Client: The target is a blue light sensor protein from the Telluria group.

Target sequence: MSINQLVYVSQAVRKMSVDDLRDIHAQARSNNELVDVTGSLFYNGGWFLQVLEGPAPTLSKLYQKIERDPRHKNSRVLYNEPASFRTFPRWNMNMTNLDERQADKYDELVEVMEAVRANRKIGSASPAVTLLKIFKG

Starting antibody Fv: VH: DVQLQESGPSLVKPSQTLSLTCSVTGDSVSNQGWSWIRKFPGNRLEYMGYVNGLGDTEYNPSLKSRISITRDTSKNQYYLDLNSVTTEDTATYYCANLQLDYWGQGTLVTVSA VL: DIVLTQSPATLSVTPGNSVSLSCRASQSVRNFLHWYQQKSHESPRLLIKAASVLESGIPSRFSGSGSGTDFTLSINSVETEDFGMYFCQQLLEPPDTFGGGTKLEIK

Folding the sequences together gives this model.
């Protein structure tokens, strides 16, 4: 079964509540168009970073809906590659607000978010690759 | 800041293809989505479609058989082609980013025999 | 297509007074609605995002409210620079559509 992993970044237009974040993803998940999609959403300091995993045509349609949501702006794709496995197989549209987390793994994710905002690599790797490695194992 | 500039003909004959260019500065054309919008005489605005950072397009169904939006990342430009124009296509054409917070100045295109 | 009906078509106002412009959608667009200003010989200018979020650089006398089908753009104490056309736009259901506009003019 062929899937892609798509990682994108965007900026929130205002400070987001939990309900606001839920609404963004509920719109993206409408109807049967999201069958077979997994992933996770991270929020830190006015920025979103999201991983979407699923069949490439499904992700393309979903990203078109996501990028048009007026509650964020400047959406750009950081990574879009085929994969043989899912990094977030058991959670569909998981949400993590990094402003409120203190675990060591979340310290690494905050660093990823800072690199994304600065448009910089982490060592020799892109922030998207670094993100996926954090949750791989 | 992003800046956009339309260029192309101001006069096109019926049945021809209207071709416009939008030149983008201040961001890479591959980093976000880019739109075409037109304003008809009488102040009616129409969203024509867009191309996103993945190269995927979405077009207004009323134009779907006639419209093509493409991009050239090496020139940092994106394009509108509208086939088989009629006088009903006379409008001011704007390029803009997907969020419509950056617009070009607009270019009037008249379709006339 | 979702139809956006703006009213009134023309609104005459004396500078210093406050006004409200209406936009009604033919079906719910939730809060997926933007407001634009367009003055003569200029490109549209984004004022309000997502029904109520003021765009950076827009004066605080502008505000937006509403959700679902009924939306309002309010201008508190209109200034002479505010005269022009105002458009609403929905972006929930493709294709995006715009309202027919309200012309704000000096009384």

Consultant: The structures and binding effects here may be plausible, but all are computed, not measured.

Client: Numbering sequentially along the heavy (H:) and light (L:) chains, what does H:N31H in CDR-H1 do?

Consultant: It is predicted to weaken binding. Neither the starting design nor this variant settles into a reliable position on the target, so no contact explains why the histidine ring fares worse than the small amide.

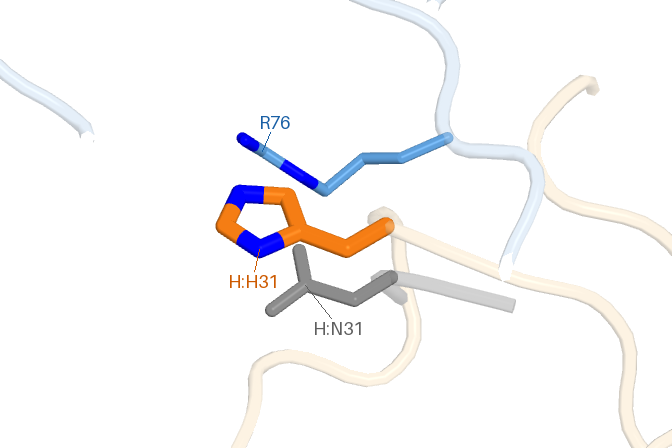
H:N31H near the target's Arg76, with the old side chain gray, the new one orange and target residues blue, as in all close-ups. In every panel, a dashed line is a polar contact in that particular model; the text follows the consensus of the predictions, so the two can differ.

Client: What about H:D56N with H:T57S, in CDR-H2?

Consultant: Computed binding goes down. The pair removes a negative charge and a methyl group, but the placement remains uncertain and I cannot tie the loss to either.

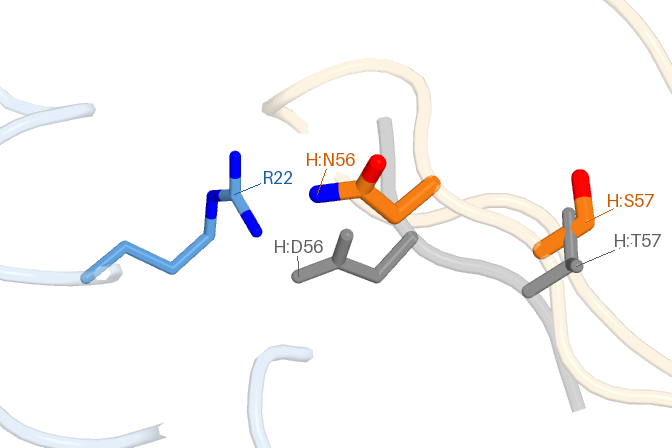
H:D56N and H:T57S near the target's Arg22, with the old binder laid onto the new pose.

Client: And H:Y50F in CDR-H2 with L:L92R in CDR-L3?

Consultant: This variant is less likely to bind, by the model. One substitution deletes a hydroxyl and the other adds a positive charge, with no trustworthy interface to interpret them against.

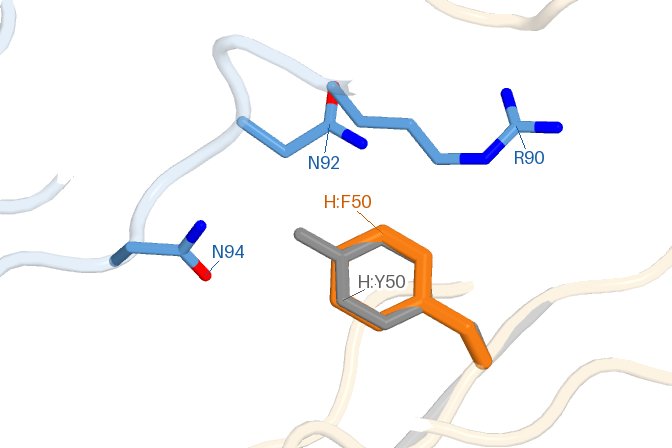
H:Y50F with the target's Arg90, Asn92 and Asn94, the old binder laid onto the new pose.

Client: How does H:D56E fare alongside H:L98M in CDR-H3?

Consultant: It is expected to reduce affinity. Both substitutions keep the general chemistry while lengthening the side chain, and neither side chain finds a dependable contact.

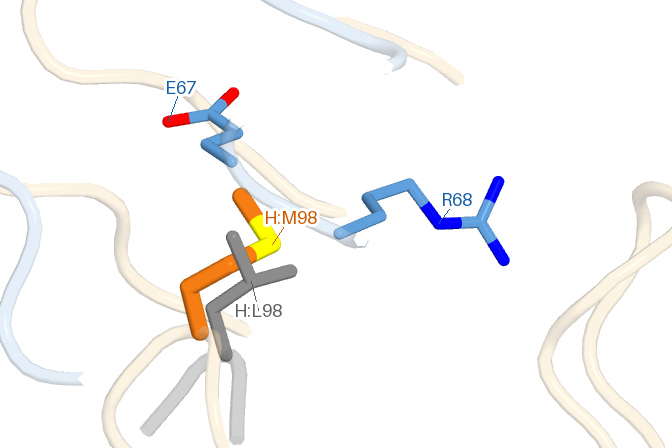
H:L98M with the target's Glu67 and Arg68.

Client: What happens with L:P94L in CDR-L3?

Consultant: It is predicted to diminish binding. Replacing proline frees the backbone, but the complex is still too poorly defined to suggest a reason.

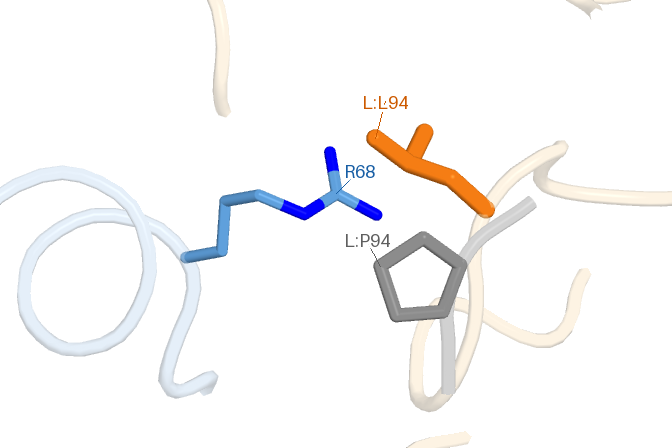
L:P94L with the target's Arg68.

Client: And H:Y50Q with H:L98I?

Consultant: Computed binding drops. An aromatic ring gives way to an amide, and leucine to its beta-branched isomer, again without a credible docking arrangement. The starting design remains the running best.

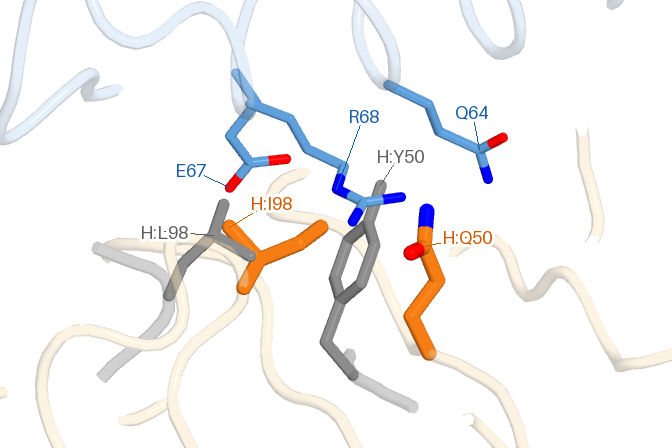
H:L98I and H:Y50Q with the target's Gln64, Glu67 and Arg68.

Client: What about H:N31Q with H:E58G in CDR-H2?

Consultant: This is predicted to strengthen binding greatly, and it becomes the running best. A well-defined complex now appears. H:Gln31 lies against the target's Arg76 and hydrogen-bonds to it. It also bonds to the backbone of the target's Val77, through both its own backbone and its side chain.

Those target residues sit in a strand, and glutamine's extra reach may let its amide meet partners that asparagine and histidine miss. H:Gly58 makes no lasting contact, though shedding a charge or loosening the loop could matter. The two arrive together, so neither gets sole credit.

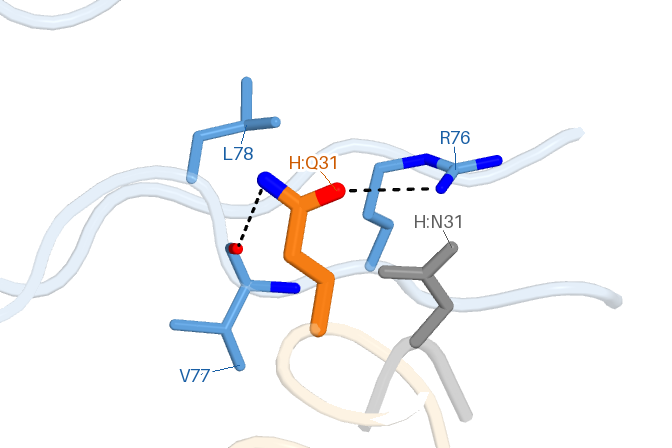
H:N31Q with the target's Arg76, Val77 and Leu78.

Client: From there, what do L:L91E and L:P94G in CDR-L3 do?

Consultant: They are expected to reduce affinity sharply. L:Leu91 and L:Pro94 each graze the target's Arg68, and with both replaced the complex loses its definition. Glutamate might seem a natural partner for arginine, but a partly buried charge is costly, and glycine may leave the loop too mobile.

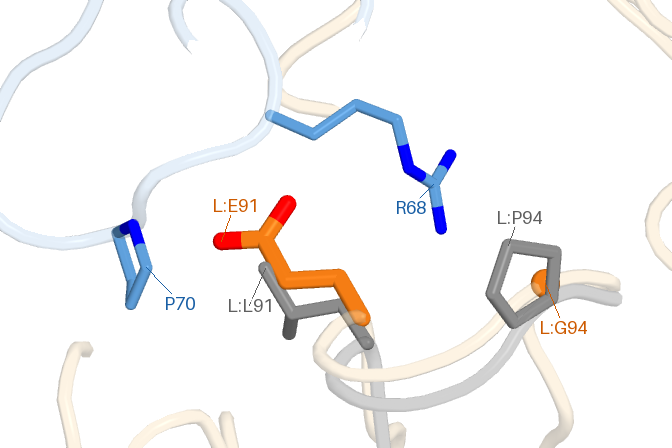
L:L91E and L:P94G with the target's Arg68 and Pro70, the variant laid onto the earlier design's pose.

Client: How about L:P94L on this background?

Consultant: Computed binding goes up, and the substitution joins the running best. Leucine only brushes the target's Arg68, as proline does. The change shows elsewhere: H:Gln99 in CDR-H3 stops resting on the target's Lys73 and gains hydrogen bonds to the backbone of Asp69 and His72, in a target loop.

I infer that the altered CDR-L3 lets the neighboring CDR-H3 seat better. The same substitution is predicted to weaken binding in the starting design, so its value seems to depend on an interface already being there.

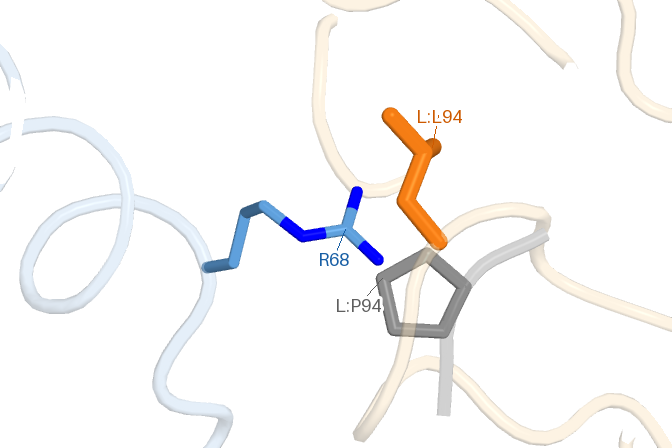
L:P94L beside the target's Arg68.

Client: What about L:F32L in CDR-L1 with L:L94I?

Consultant: The variant is far less likely to bind, by the model. In the running best, L:Phe32 lies against the target's Asp69 and Pro70, while L:Leu94 skims Arg68. Afterward, no reliable arrangement survives. Aromatic rings pack well against proline, so losing that flat face is a plausible cause, although isoleucine's branching could also disturb CDR-L3.

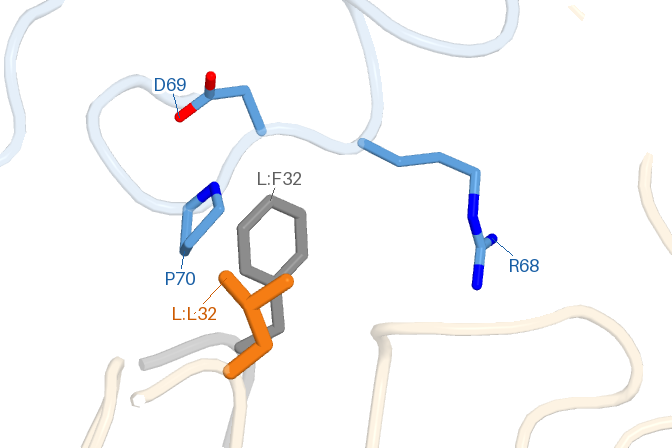
L:F32L with the target's Arg68, Asp69 and Pro70.

Client: And H:D56I by itself?

Consultant: It is predicted to weaken binding greatly. H:Asp56 hydrogen-bonds to Ser60 on a target helix. Isoleucine cannot do that, and leans on the target's Gln64 instead. H:Gln99 also loses its bonds to the target's Asp69 and His72 and falls back against Lys73, while L:Leu91 loses a backbone hydrogen bond to the target's Arg68. This suggests that the aspartate helps align the whole interface, a job that nonpolar packing does not replace.

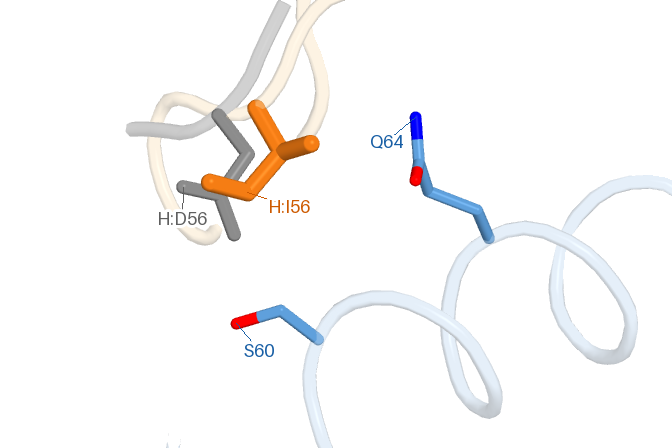
H:D56I with the target's Ser60 and Gln64.

Client: What comes of H:Q32K in CDR-H1 with L:R30Q in CDR-L1?

Consultant: The pair is expected to enhance affinity, and both enter the running best. H:Lys32 packs against the target's Arg76 just as the glutamine does. L:Arg30 sits close to the target's Arg71, positive against positive, whereas L:Gln30 has no persistent contact. Relief of that repulsion is the clearest explanation, but no variant separates it from the lysine's effect.

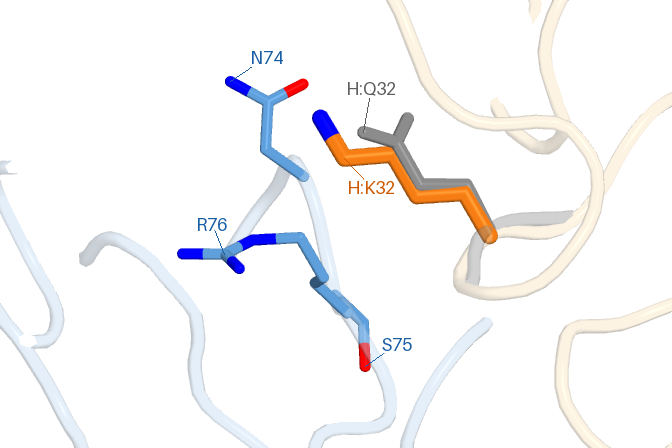
H:Q32K with the target's Asn74, Ser75 and Arg76.

Client: How do H:L98N and L:A50R, the latter in CDR-L2, turn out?

Consultant: Computed binding falls steeply. Beforehand, H:Leu98 rests on the target's Glu67 and L:Ala50 on its Pro70; afterward, the model cannot place the antibody reliably. Asparagine gives up nonpolar surface, and arginine puts a long, charged chain where a methyl group fits. Either could spoil the close packing.

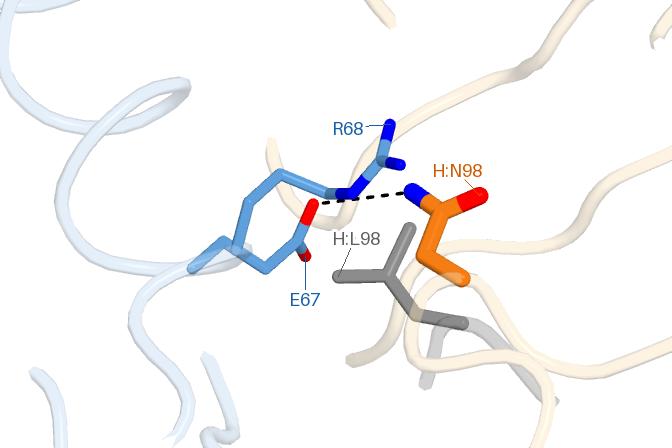
H:L98N with the target's Glu67 and Arg68.

Client: And L:L91I with L:L94H?

Consultant: They are predicted to diminish binding. L:Leu91 has a backbone hydrogen bond to the target's Arg68, but isoleucine merely grazes Arg68 and Pro70. L:His94 gives up leucine's light touch on Arg68. H:Gln99 also loses its bonds to the target's backbone at Glu67, Asp69 and His72. Side-chain shape in CDR-L3 appears to influence hydrogen bonds that these side chains do not make themselves.

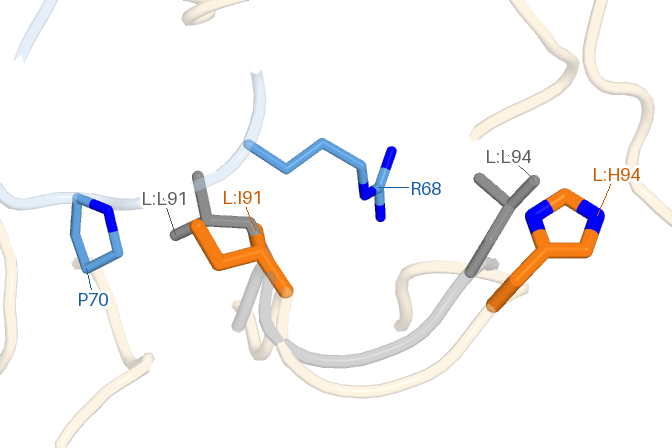
L:L91I and L:L94H with the target's Arg68 and Pro70.

Client: What about H:K32W with H:N52M in CDR-H2?

Consultant: This is expected to reduce affinity substantially. H:Lys32 lies along the target's Arg76, and H:Asn52 both touches and hydrogen-bonds to its Glu67. With the substitutions, the docking becomes uncertain. Methionine cannot donate that hydrogen bond, and tryptophan may be too bulky beside the strand, but their effects cannot be separated.

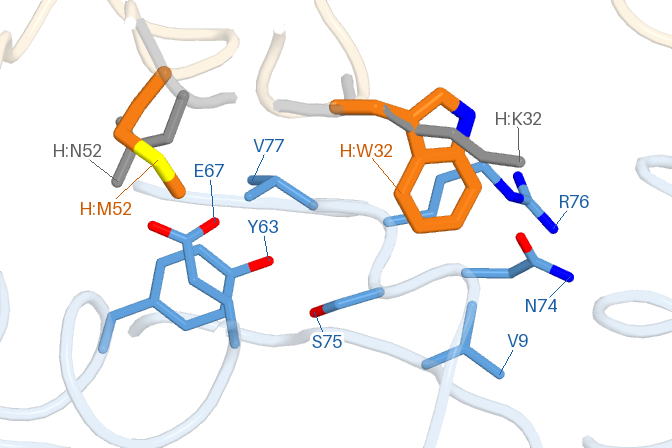
H:K32W and H:N52M with the target's Tyr63, Glu67, Arg76 and nearby residues, the variant laid onto the earlier design's pose.

Client: What does H:D101N in CDR-H3 do?

Consultant: By the model, it makes binding much less likely. Aspartate and asparagine both make only glancing contact with the target's Asn74, so the direct contact does not explain it. However, H:Gln99 again trades its bonds to the target's Asp69 and His72 for packing on Lys73. The negative charge may hold CDR-H3 in shape or complement the basic residues of that target loop.

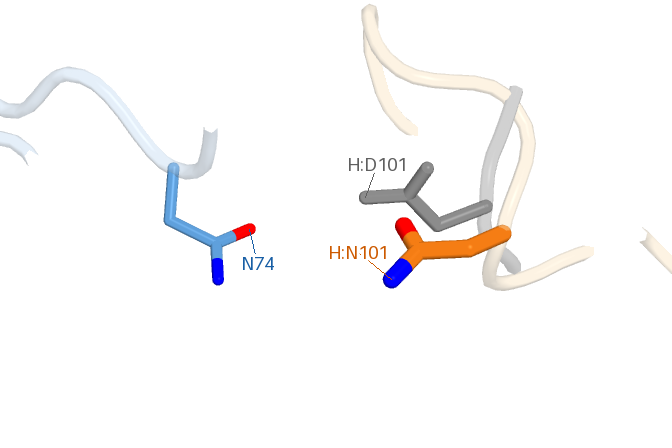
H:D101N with the target's Asn74.

Client: And H:Y50L with L:L94N?

Consultant: Computed binding goes down. H:Tyr50 hydrogen-bonds to the target's Gln64 and packs against Arg68, whereas leucine only skims Glu67 and Arg68. L:Asn94 loses leucine's faint contact with Arg68. The backbone bond from H:Thr57 to the target's Gln64 disappears too, and H:Gln99 leaves the target's Asp69 and His72 for Lys73. Tyrosine's ring and hydroxyl seem suited to spanning this helix, though the light-chain substitution may share the blame.

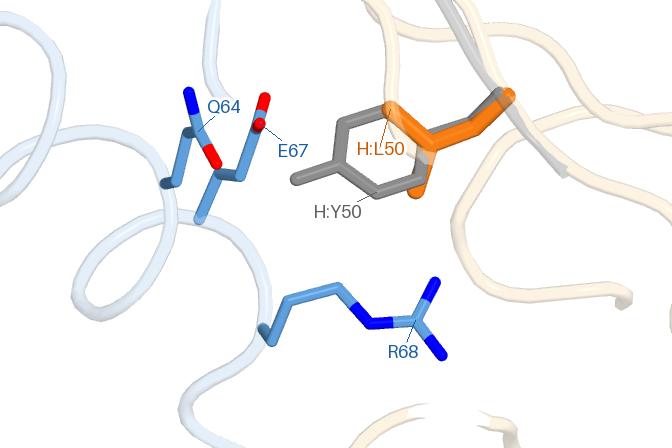
H:Y50L with the target's Gln64, Glu67 and Arg68.

Client: Which design is best overall?

Consultant: The one carrying H:N31Q, H:Q32K, H:E58G, L:R30Q and L:P94L. It is predicted to bind far more strongly than the starting design, through a confidently modelled interface.

Its sequence is: VH: DVQLQESGPSLVKPSQTLSLTCSVTGDSVSQKGWSWIRKFPGNRLEYMGYVNGLGDTGYNPSLKSRISITRDTSKNQYYLDLNSVTTEDTATYYCANLQLDYWGQGTLVTVSA VL: DIVLTQSPATLSVTPGNSVSLSCRASQSVQNFLHWYQQKSHESPRLLIKAASVLESGIPSRFSGSGSGTDFTLSINSVETEDFGMYFCQQLLELPDTFGGGTKLEIK

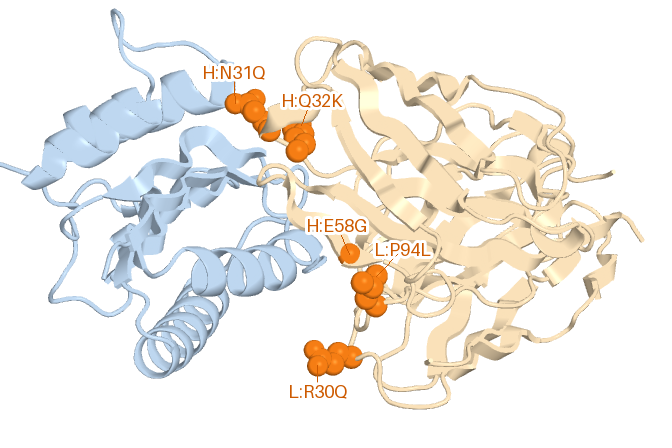
The whole final complex, with the target pale blue, the binder pale orange and side chains that differ from the start as orange spheres.

Client: So what does this target want from a binder?

Consultant: The predictions favor well-placed hydrogen bonds across a strand, a helix and a loop, supported by snug packing. At the target's strand, they favor a long amide at H:31 reaching Val77, with lysine or glutamine at H:32 against Arg76.

Along the target's helix, they favor polar partners: H:Asp56 for Ser60, H:Tyr50 and the H:Thr57 backbone for Gln64, and H:Asn52 for Glu67, which H:Leu98 also covers. The target's Arg68 takes a salt bridge from L:Asp96 and a backbone bond from L:Leu91. H:Leu54 packs among the target's Leu6, Tyr63, Val77 and Asn80, while L:Lys49 and L:Val53 meet its Val13, though no variant tests these three or L:Asp96.

At the target's loop, they favor an aromatic L:Phe32 and a small L:Ala50 against Pro70, and H:Gln99 bonded to the backbone. Those bonds appear to depend on indirect support from L:Leu94 and H:Asp101.

The predictions disfavor replacing H:Asp56 with a hydrophobic residue or neutralizing H:Asp101. More tentatively, because the substitutions come in pairs, they argue against positive charge near the target's Arg71, bulky residues at H:32 or L:50, and replacing the leucines at L:91 and L:94.